How does a small helical protein get a grip on a surface made of β-strands and their adjoining loops? This site on the target, a MaoC-like domain protein, mixes nonpolar side chains with charged and amide groups. Covering nonpolar surface is generally favorable, but each polar group pulled away from water needs a new partner.

Target sequence: MTSPGLHVANPDGFWLDDLAVGMRFHSPVVLLREEDIIAFAEQFDPQTFHLSVTAARDSFFAGLAASGWHTAALSMKLLAQALPLATGIIGKGVEIEWPSPTRPNDELGVVARIDTITPSKSRPGRGSITVGYQTLNQNGDIRQRARITLIGWRRDVGAQAAAPGAESGEKAIKRGESR

Starting binder, 73 residues: SSKYLTPKLIKKLEKTDDPELKRLFKELRKYEGKDPEKAEKVAKVLKKKLMLFLFEEGFRKSPNLFEEPEEEE

The two are predicted to dock like this:
């Protein structure tokens, strides 16, 4: 069975066959402000040590810290910029550690490396990509270490599926034929 | 002491063999406290180069980037 049509999220991005184990990527740098930390926490992780400078001072974090989930979300944005896959970042799973608290006025960047590429035996043209990535601030403090397993496709499969008017890869081209 | 660099970064810059980082650090020390506009301009360039250096240090310390770095000797 051929794969259904694939969305091309990044026309100039990387296909599976463009990648190799050991390839390295880095993102732009972004500034994280105190108000951003508080706004995220209010919506998604409303802990006093992510909401109040005063409360955070006496907490485990010894000062206001971003939610680890905020660090993870920002890290994903940066990873997408560092490694623009042609079909977008489609994750199967992620492992995350927060070795140190993310702080107001951190200037964060992501560095990433392709650890493994495993072609699918049952789904031709598809593969799994494991990517290690770290989020560092301007001082070299590691705010996040992570490893994500992504899905990628070879160009020949994805590019055909992305063509205008395609219904599904081989089947779209062969609709009148496969009948 | 610097308003642009932490003591940790100063230590790293003092140890570096990277000629461009050495040059920029020397220039920052030249202007800091004397010419704020030039110091700020040098600091912006230095921060960019330093971030790239920190990325490379990360690769060296943890080749797969997920596992904990090899313990400091």
């Amino acid at each position: 069975m051929t794969s259904p049509g694939l969305h091309v999220a990044n026309p100039d991005g990387f296909w599976l066959d463009d990648l190799a184990v050991g390839m390295r990527f880095h993102s732009p740098v972004v500034l994280l402000r105190e108000e951003d930390i508080i706004a995220f926490a209010e919506q998604f992780d409303p802990q006093t040590f992510h909401l109040s400078v005063t409360a955070a001072r006496d907490s485990f974090f010894a000062g206001l810290a971003a939610s680890g989930w905020h660090t993870a979300a920002l890290s994903m944005k940066l990873l997408a910029q560092a490694l623009p896959l042609a079909t977008g970042i489609i994750g199967k799973g992620v492992e995350i550690e927060w070795p140190s608290p993310t702080r107001p006025n951190d200037e964060l960047g992501v560095v990433a490396r392709i650890d493994t590429i495993t072609p699918s035996k049952s789904r031709p043209g598809r593969g799994s990509i494991t990517v290690g990535y770290q989020t560092l601030n301007q001082n070299g403090d590691i705010r996040q270490r992570a490893r994500i397993t992504l899905i990628g496709w070879r160009r020949d499969v994805g590019a055909q599926a992305a063509a205008p008017g395609a219904e599904s890869g081989e089947k779209a081209i062969k609709r009148g034929e496969s009948r | 002491s610097s308003k642009y660099l932490t003591p940790k970064l100063i230590k790293k810059l003092e140890k570096t063999d990277d000629p461009e980082l050495k040059r920029l650090f020397k220039e920052l020390r030249k202007y800091e406290g004397k010419d704020p506009e030039k110091a700020e301009k040098v600091a912006k360039v230095l921060k960019k180069k330093l971030m790239l250096f920190l990325f490379e240090e990360g690769f060296r310390k943890s080749p797969n980037l997920f596992e904990e770095p090899e313990e400091e000797e």

All structures and outcomes here are computed, and none is confirmed by experiment. Each variant is compared with its parent, the best design so far, and substitutions are always in the binder.

## Position 55

Is F55R an upgrade?

Prediction: No, a downgrade. An aromatic ring in helix 3 gives way to a flexible, positively charged side chain. Neither design is placed reliably on the target, so a need for nonpolar surface here is only an inference. The starting design remains the parent.

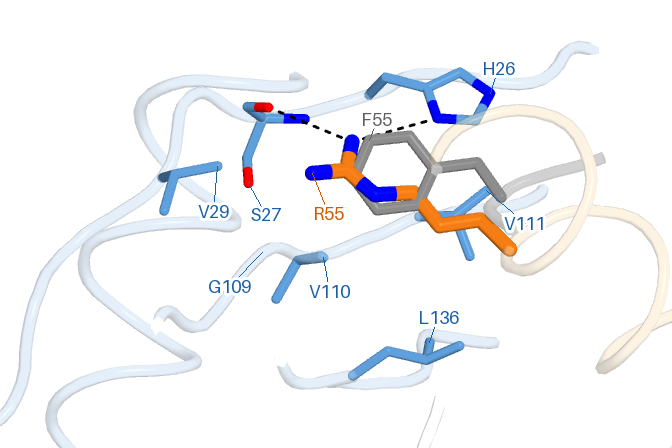
F55R, with the old side chain in gray and the new in orange, alongside target residues in blue, including His26, Val111 and Leu136. In every panel, a dashed line is a polar contact in that particular model; the text follows the consensus of the predictions, so the two can differ.

## Arginine at position 54

What is the expected binding outcome of L54R relative to the parent?

Prediction: Likely impaired. This also trades a hydrophobic residue of helix 3 for a charge, which would be costly to bury. The binding geometry is too uncertain to confirm that explanation. Leu54 stays.

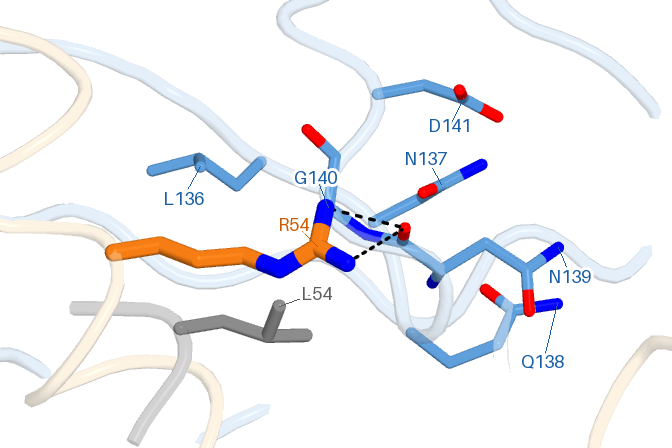
L54R with the target segment from Leu136 to Asp141.

## Tyrosine at position 9

Would L9Y make the binder hold the target any differently?

Prediction: No, essentially no differently. Helix 1 tolerates a larger, aromatic side chain without gaining from it, and the binder still has no well-defined position on the target. The parent is kept.

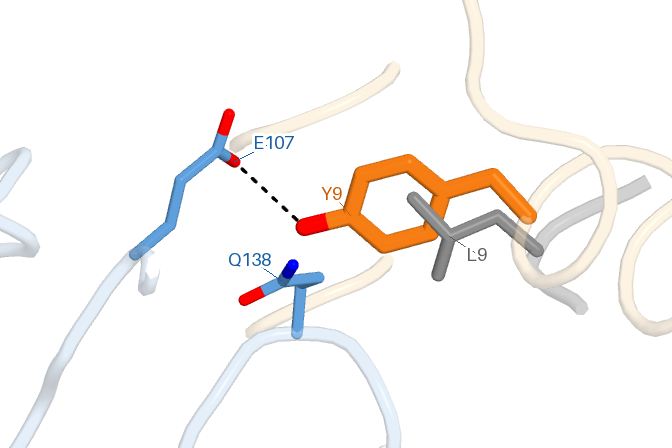
L9Y with target Glu107 and Gln138, the old binder overlaid on the new pose.

## Position 56

Is E56F likely to harm binding?

Prediction: Yes, likely harmful. This time helix 3 loses a charge and gains a ring, so simply making the helix more hydrophobic does not seem to help. There are no dependable contacts to explain the loss. Glu56 is retained.

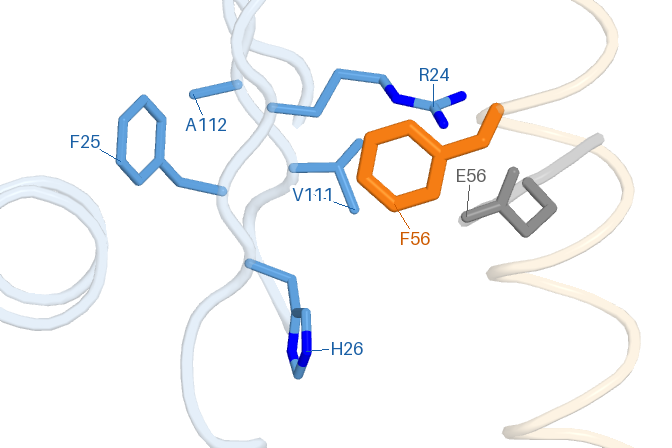
E56F with target residues including Arg24, His26 and Val111.

## Serine at position 54

How does L54S look for binding?

Prediction: Poor; modelled binding deteriorates. The placement remains uncertain, but small, neutral serine and large, charged arginine both fall behind at this helix 3 position. That suggests leucine's nonpolar bulk is what they lack, and Leu54 stays again.

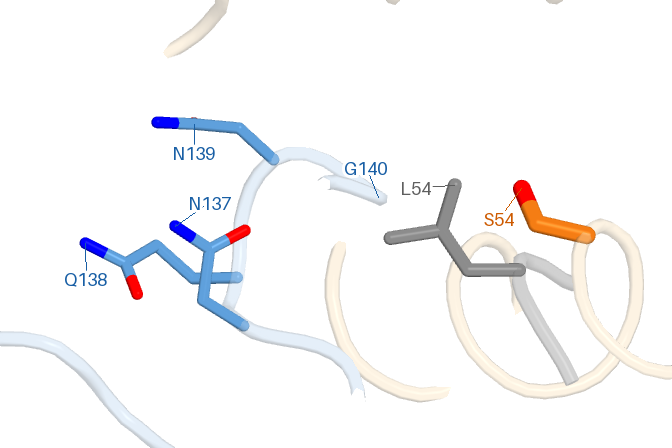
L54S with the target loop from Asn137 to Gly140.

## Positions 8, 63 and 66

Claim: K8A/P63D/F66D and the parent bind the target about equally. True or false?

Prediction: False; the variant is expected to bind worse and is set aside. Helix 1 loses a lysine, while the loop after helix 3 exchanges a rigid proline and an aromatic ring for negative charges. With simultaneous changes and no trustworthy geometry, the blame cannot be assigned.

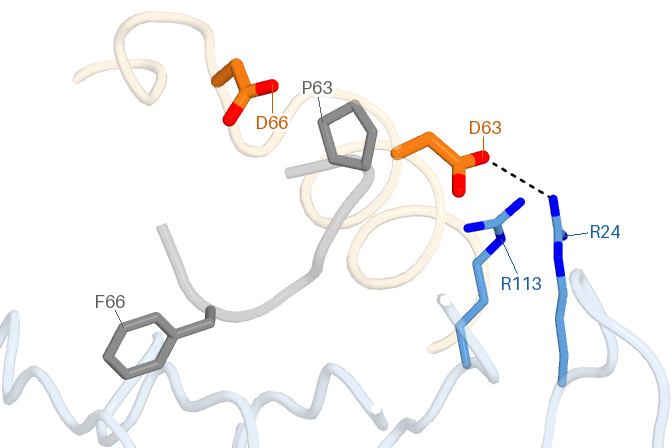
F66D and P63D with target Arg24 and Arg113, the old binder overlaid on the new pose.

## Positions 12, 55 and 66

Is K12N/F55L/F66V an upgrade?

Prediction: No, a downgrade, so the parent stands. Helix 1 loses a charge, and phenylalanines in helix 3 and the following loop become smaller aliphatic residues. Ring size or shape may matter, but the interface is unresolved and K12N could also contribute.

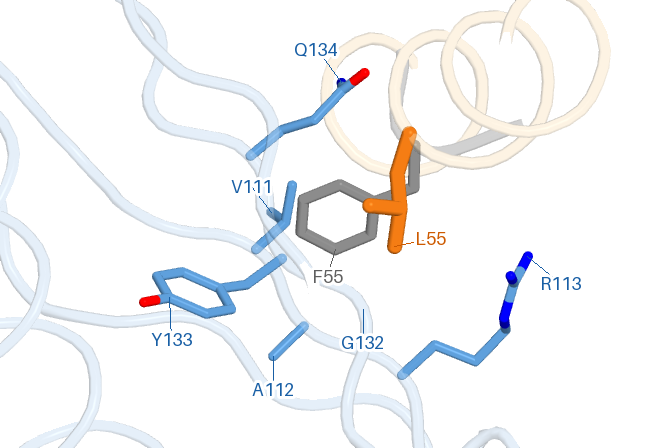
F55L with target residues including Val111, Arg113 and Gln134, the old binder overlaid on the new pose.

## Positions 64, 65 and 69

What should we expect of N64D/L65F/P69D relative to the parent?

Prediction: Likely impaired binding. The binder's already acidic terminal loop gains more negative charge, loses a proline and takes a bulkier residue at position 65. Charge, flexibility or fit could be responsible, and no reliable contacts distinguish them. None of these substitutions is kept.

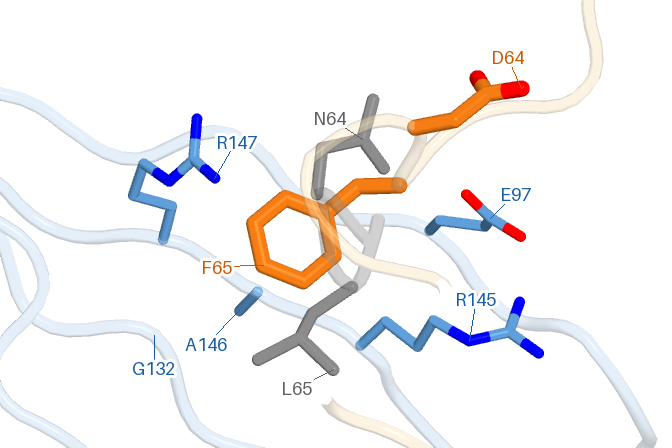
L65F and N64D with target residues including Glu97, Arg145 and Arg147, the old binder overlaid on the new pose.

## Positions 6, 58 and 59

Would T6Y/G58S/F59L bind the target any differently from the parent?

Prediction: Yes, far more strongly, and this variant becomes the parent. The binder now takes up a well-defined position. In helix 3, Ser58 hydrogen-bonds to target Gln134, while Leu59 rests against target Arg24, Val111 and Arg113 and makes a backbone hydrogen bond to Arg113. Tyr6, in the binder's opening loop, lies against target Asn139.

Serine offers a hydroxyl that glycine lacks and may also steady the helix. Leucine suits a surface formed by valine and the aliphatic stems of arginines. Both are plausible reasons, but this comparison credits only the combination.

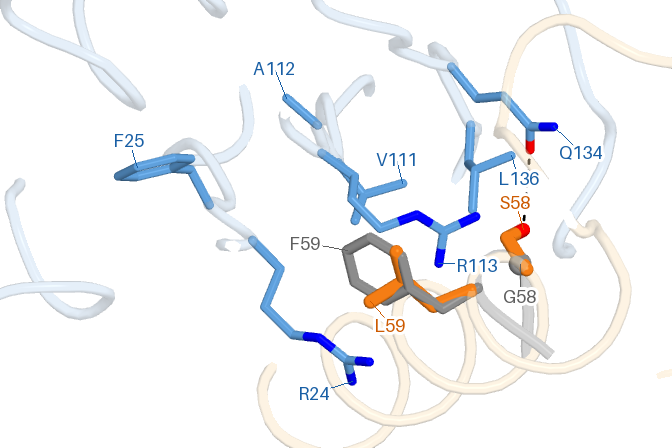
F59L and G58S with target residues including Arg24, Val111, Arg113 and Gln134.

## Position 68

Is E68Q likely to harm binding?

Prediction: No, likely neutral. Glu68, in the binder's terminal loop, forms a salt bridge with target Arg145. Glutamine gives up that charge pairing but still leans on the arginine. The bridge apparently adds little, as is common where water competes for both charges. The parent keeps Glu68.

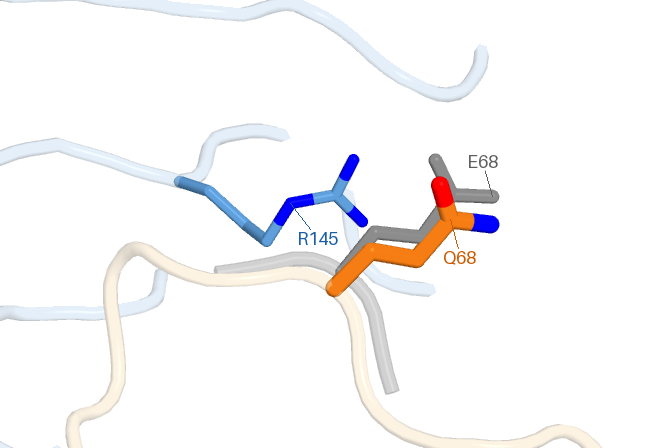
E68Q with target Arg145.

## Position 6

How does Y6T look for binding?

Prediction: Promising; modelled binding improves, and Thr6 is carried forward. Tyrosine lies against target Asn139, whereas the restored threonine only grazes it, so the contacts do not explain the gain. A small polar residue may simply suit this binder loop better. The earlier large improvement evidently does not depend on Tyr6.

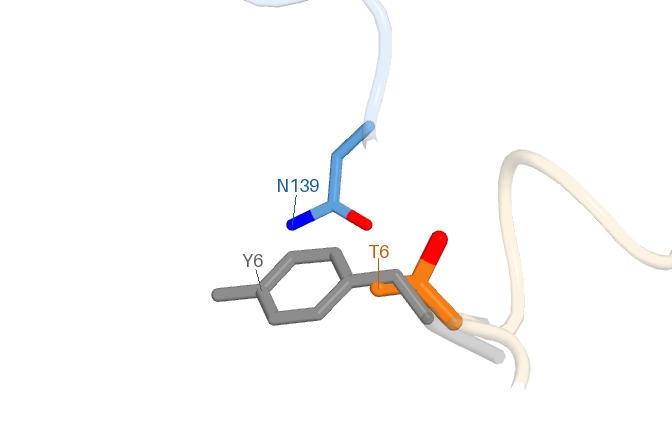
Y6T with target Asn139.

## Glutamine at position 9

Claim: the L9Q variant and the parent bind about equally. True or false?

Prediction: False; the variant is expected to bind better and becomes the parent. Leu9 in helix 1 touches target Asn139, but its side chain cannot form hydrogen bonds. Gln9 settles against target Gln138 and hydrogen-bonds to its backbone. Target Asn139 meanwhile gains a hydrogen bond with binder Thr6 and a contact with binder Lys8. The amide seems to seat this part of the binder better against a polar loop.

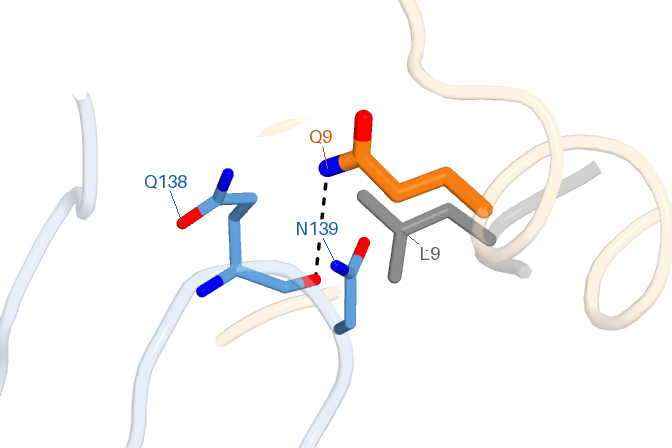
L9Q with target Gln138 and Asn139, the old binder overlaid on the new pose.

## Position 67

Is E67G an upgrade?

Prediction: No, more of a sidegrade. Either residue at this loop position only brushes target Gln134 and Arg145, which fits a side chain that contributes little. Binder Leu59 and Ser62 lose their backbone hydrogen bonds to target Arg113, and the contacts do not show why that carries no clear cost. Glu67 stays.

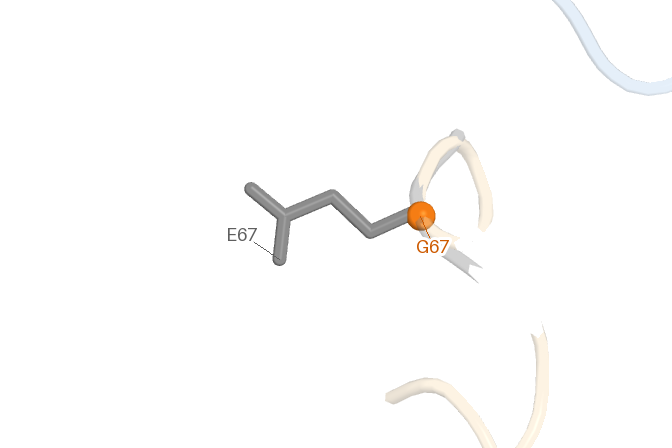
E67G, with no target residue near enough to be drawn.

## Positions 9, 56 and 59

What is the expected binding outcome of Q9H/E56W/L59Y?

Prediction: Likely severely impaired relative to the parent, which is kept. In the parent, Gln9 bonds to the backbone of target Gln138, Glu56 forms a salt bridge with target Arg24, and Leu59 fits against target Arg24, Val111 and Arg113. With rings at all these positions in helices 1 and 3, the binder can no longer be placed with confidence. Crowding and lost polar pairings are both plausible, but no single substitution can be blamed.

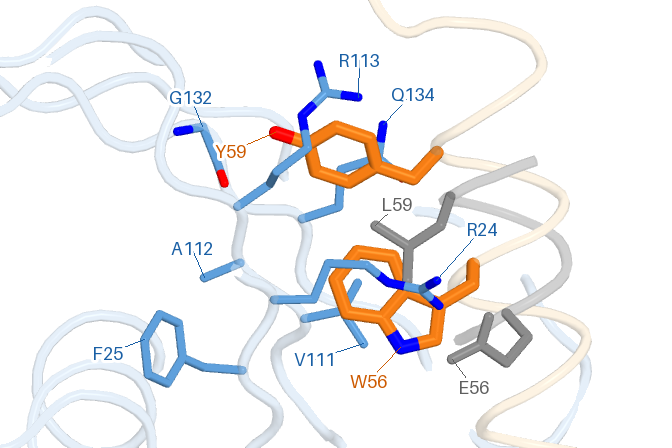
L59Y and E56W with target residues including Arg24, Val111 and Arg113.

## Position 59

Would L59F change how the binder holds the target?

Prediction: No, essentially not, and Leu59 stays. Phenylalanine at this helix 3 position still covers target Arg24, Val111 and Arg113 and also reaches Ala112. However, the backbone hydrogen bond to Arg113 disappears, binder Met51 leaves target Gly109, and binder Phe55 leaves target Val110. The gains and losses may cancel.

Since neither Tyr6 nor Leu59 appears necessary, G58S is the likeliest source of the earlier large gain, although it has not been tested alone.

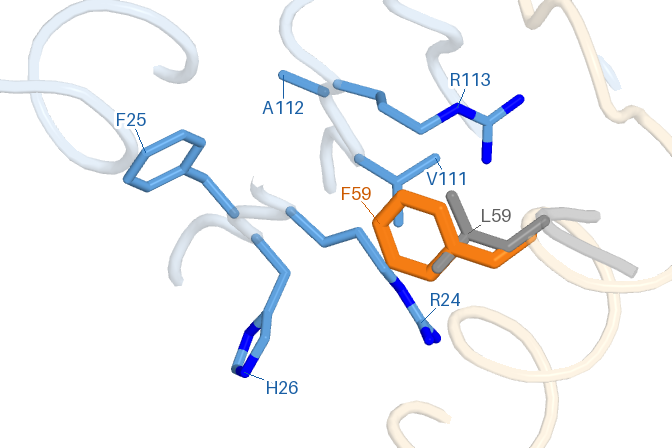
L59F with target residues including Arg24, Val111, Ala112 and Arg113.

## Lysine at position 54

Is L54K likely to harm binding?

Prediction: Yes, likely very harmful, so Leu54 is retained. Lysine still meets target Gly140, as leucine does, while its helix 3 neighbor Met51 loses contact with target Gly109. That small change hardly explains so large a drop. Arginine and serine also fare worse here in the starting design, suggesting that a hydrophobic side chain is needed, whether to cover the target loop or to support the binder's own fold.

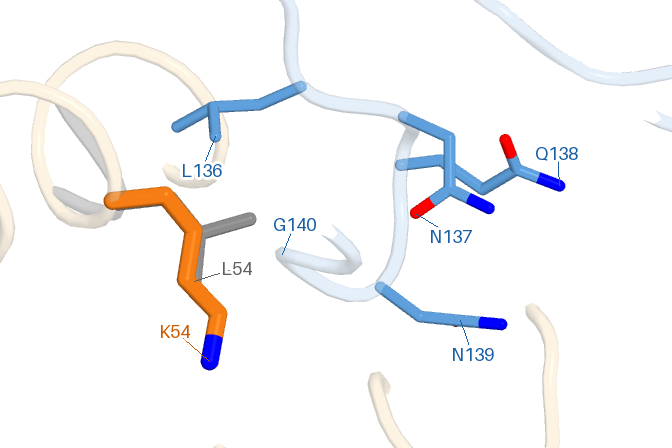
L54K with the target segment from Leu136 to Gly140.

## What the predictions favor

The best design carries L9Q/G58S/F59L. It has a confidently modelled interface and is predicted to bind far better than the start.

Its sequence: SSKYLTPKQIKKLEKTDDPELKRLFKELRKYEGKDPEKAEKVAKVLKKKLMLFLFEESLRKSPNLFEEPEEEE

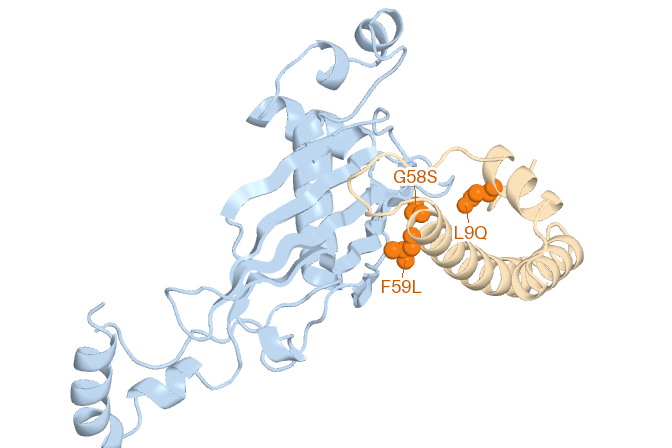
The final complex, with the target in pale blue, the binder in pale orange and side chains that differ from the start as orange spheres.

The predictions favor a hydrophobic face on helix 3. Binder Met51 and Phe55 cover the target strands around Gly109 and Leu136, Leu52 meets target His26, and Leu54 lies against target Gly140. Position 59 accepts leucine or phenylalanine beside target Val111. In the following loop, Leu65 and Phe66 extend the interface toward target Tyr133 and Arg145, respectively, although neither is tested alone.

Around that face, the predictions favor matched polar groups: Ser58 for target Gln134, Glu56 for target Arg24, and Gln9 and Thr6 for the target loop at Gln138 and Asn139. Binder Lys47 adds a modelled salt bridge to target Glu107, whose value is untested. The charges at binder positions 67 and 68 each appear dispensable.

They disfavor polar or charged residues at position 54, arginine at 55, phenylalanine at 56 and tyrosine at 6. Combinations that add aspartates to the terminal loop, shrink both Phe55 and Phe66, or put rings at 9, 56 and 59 together are also predicted to weaken binding.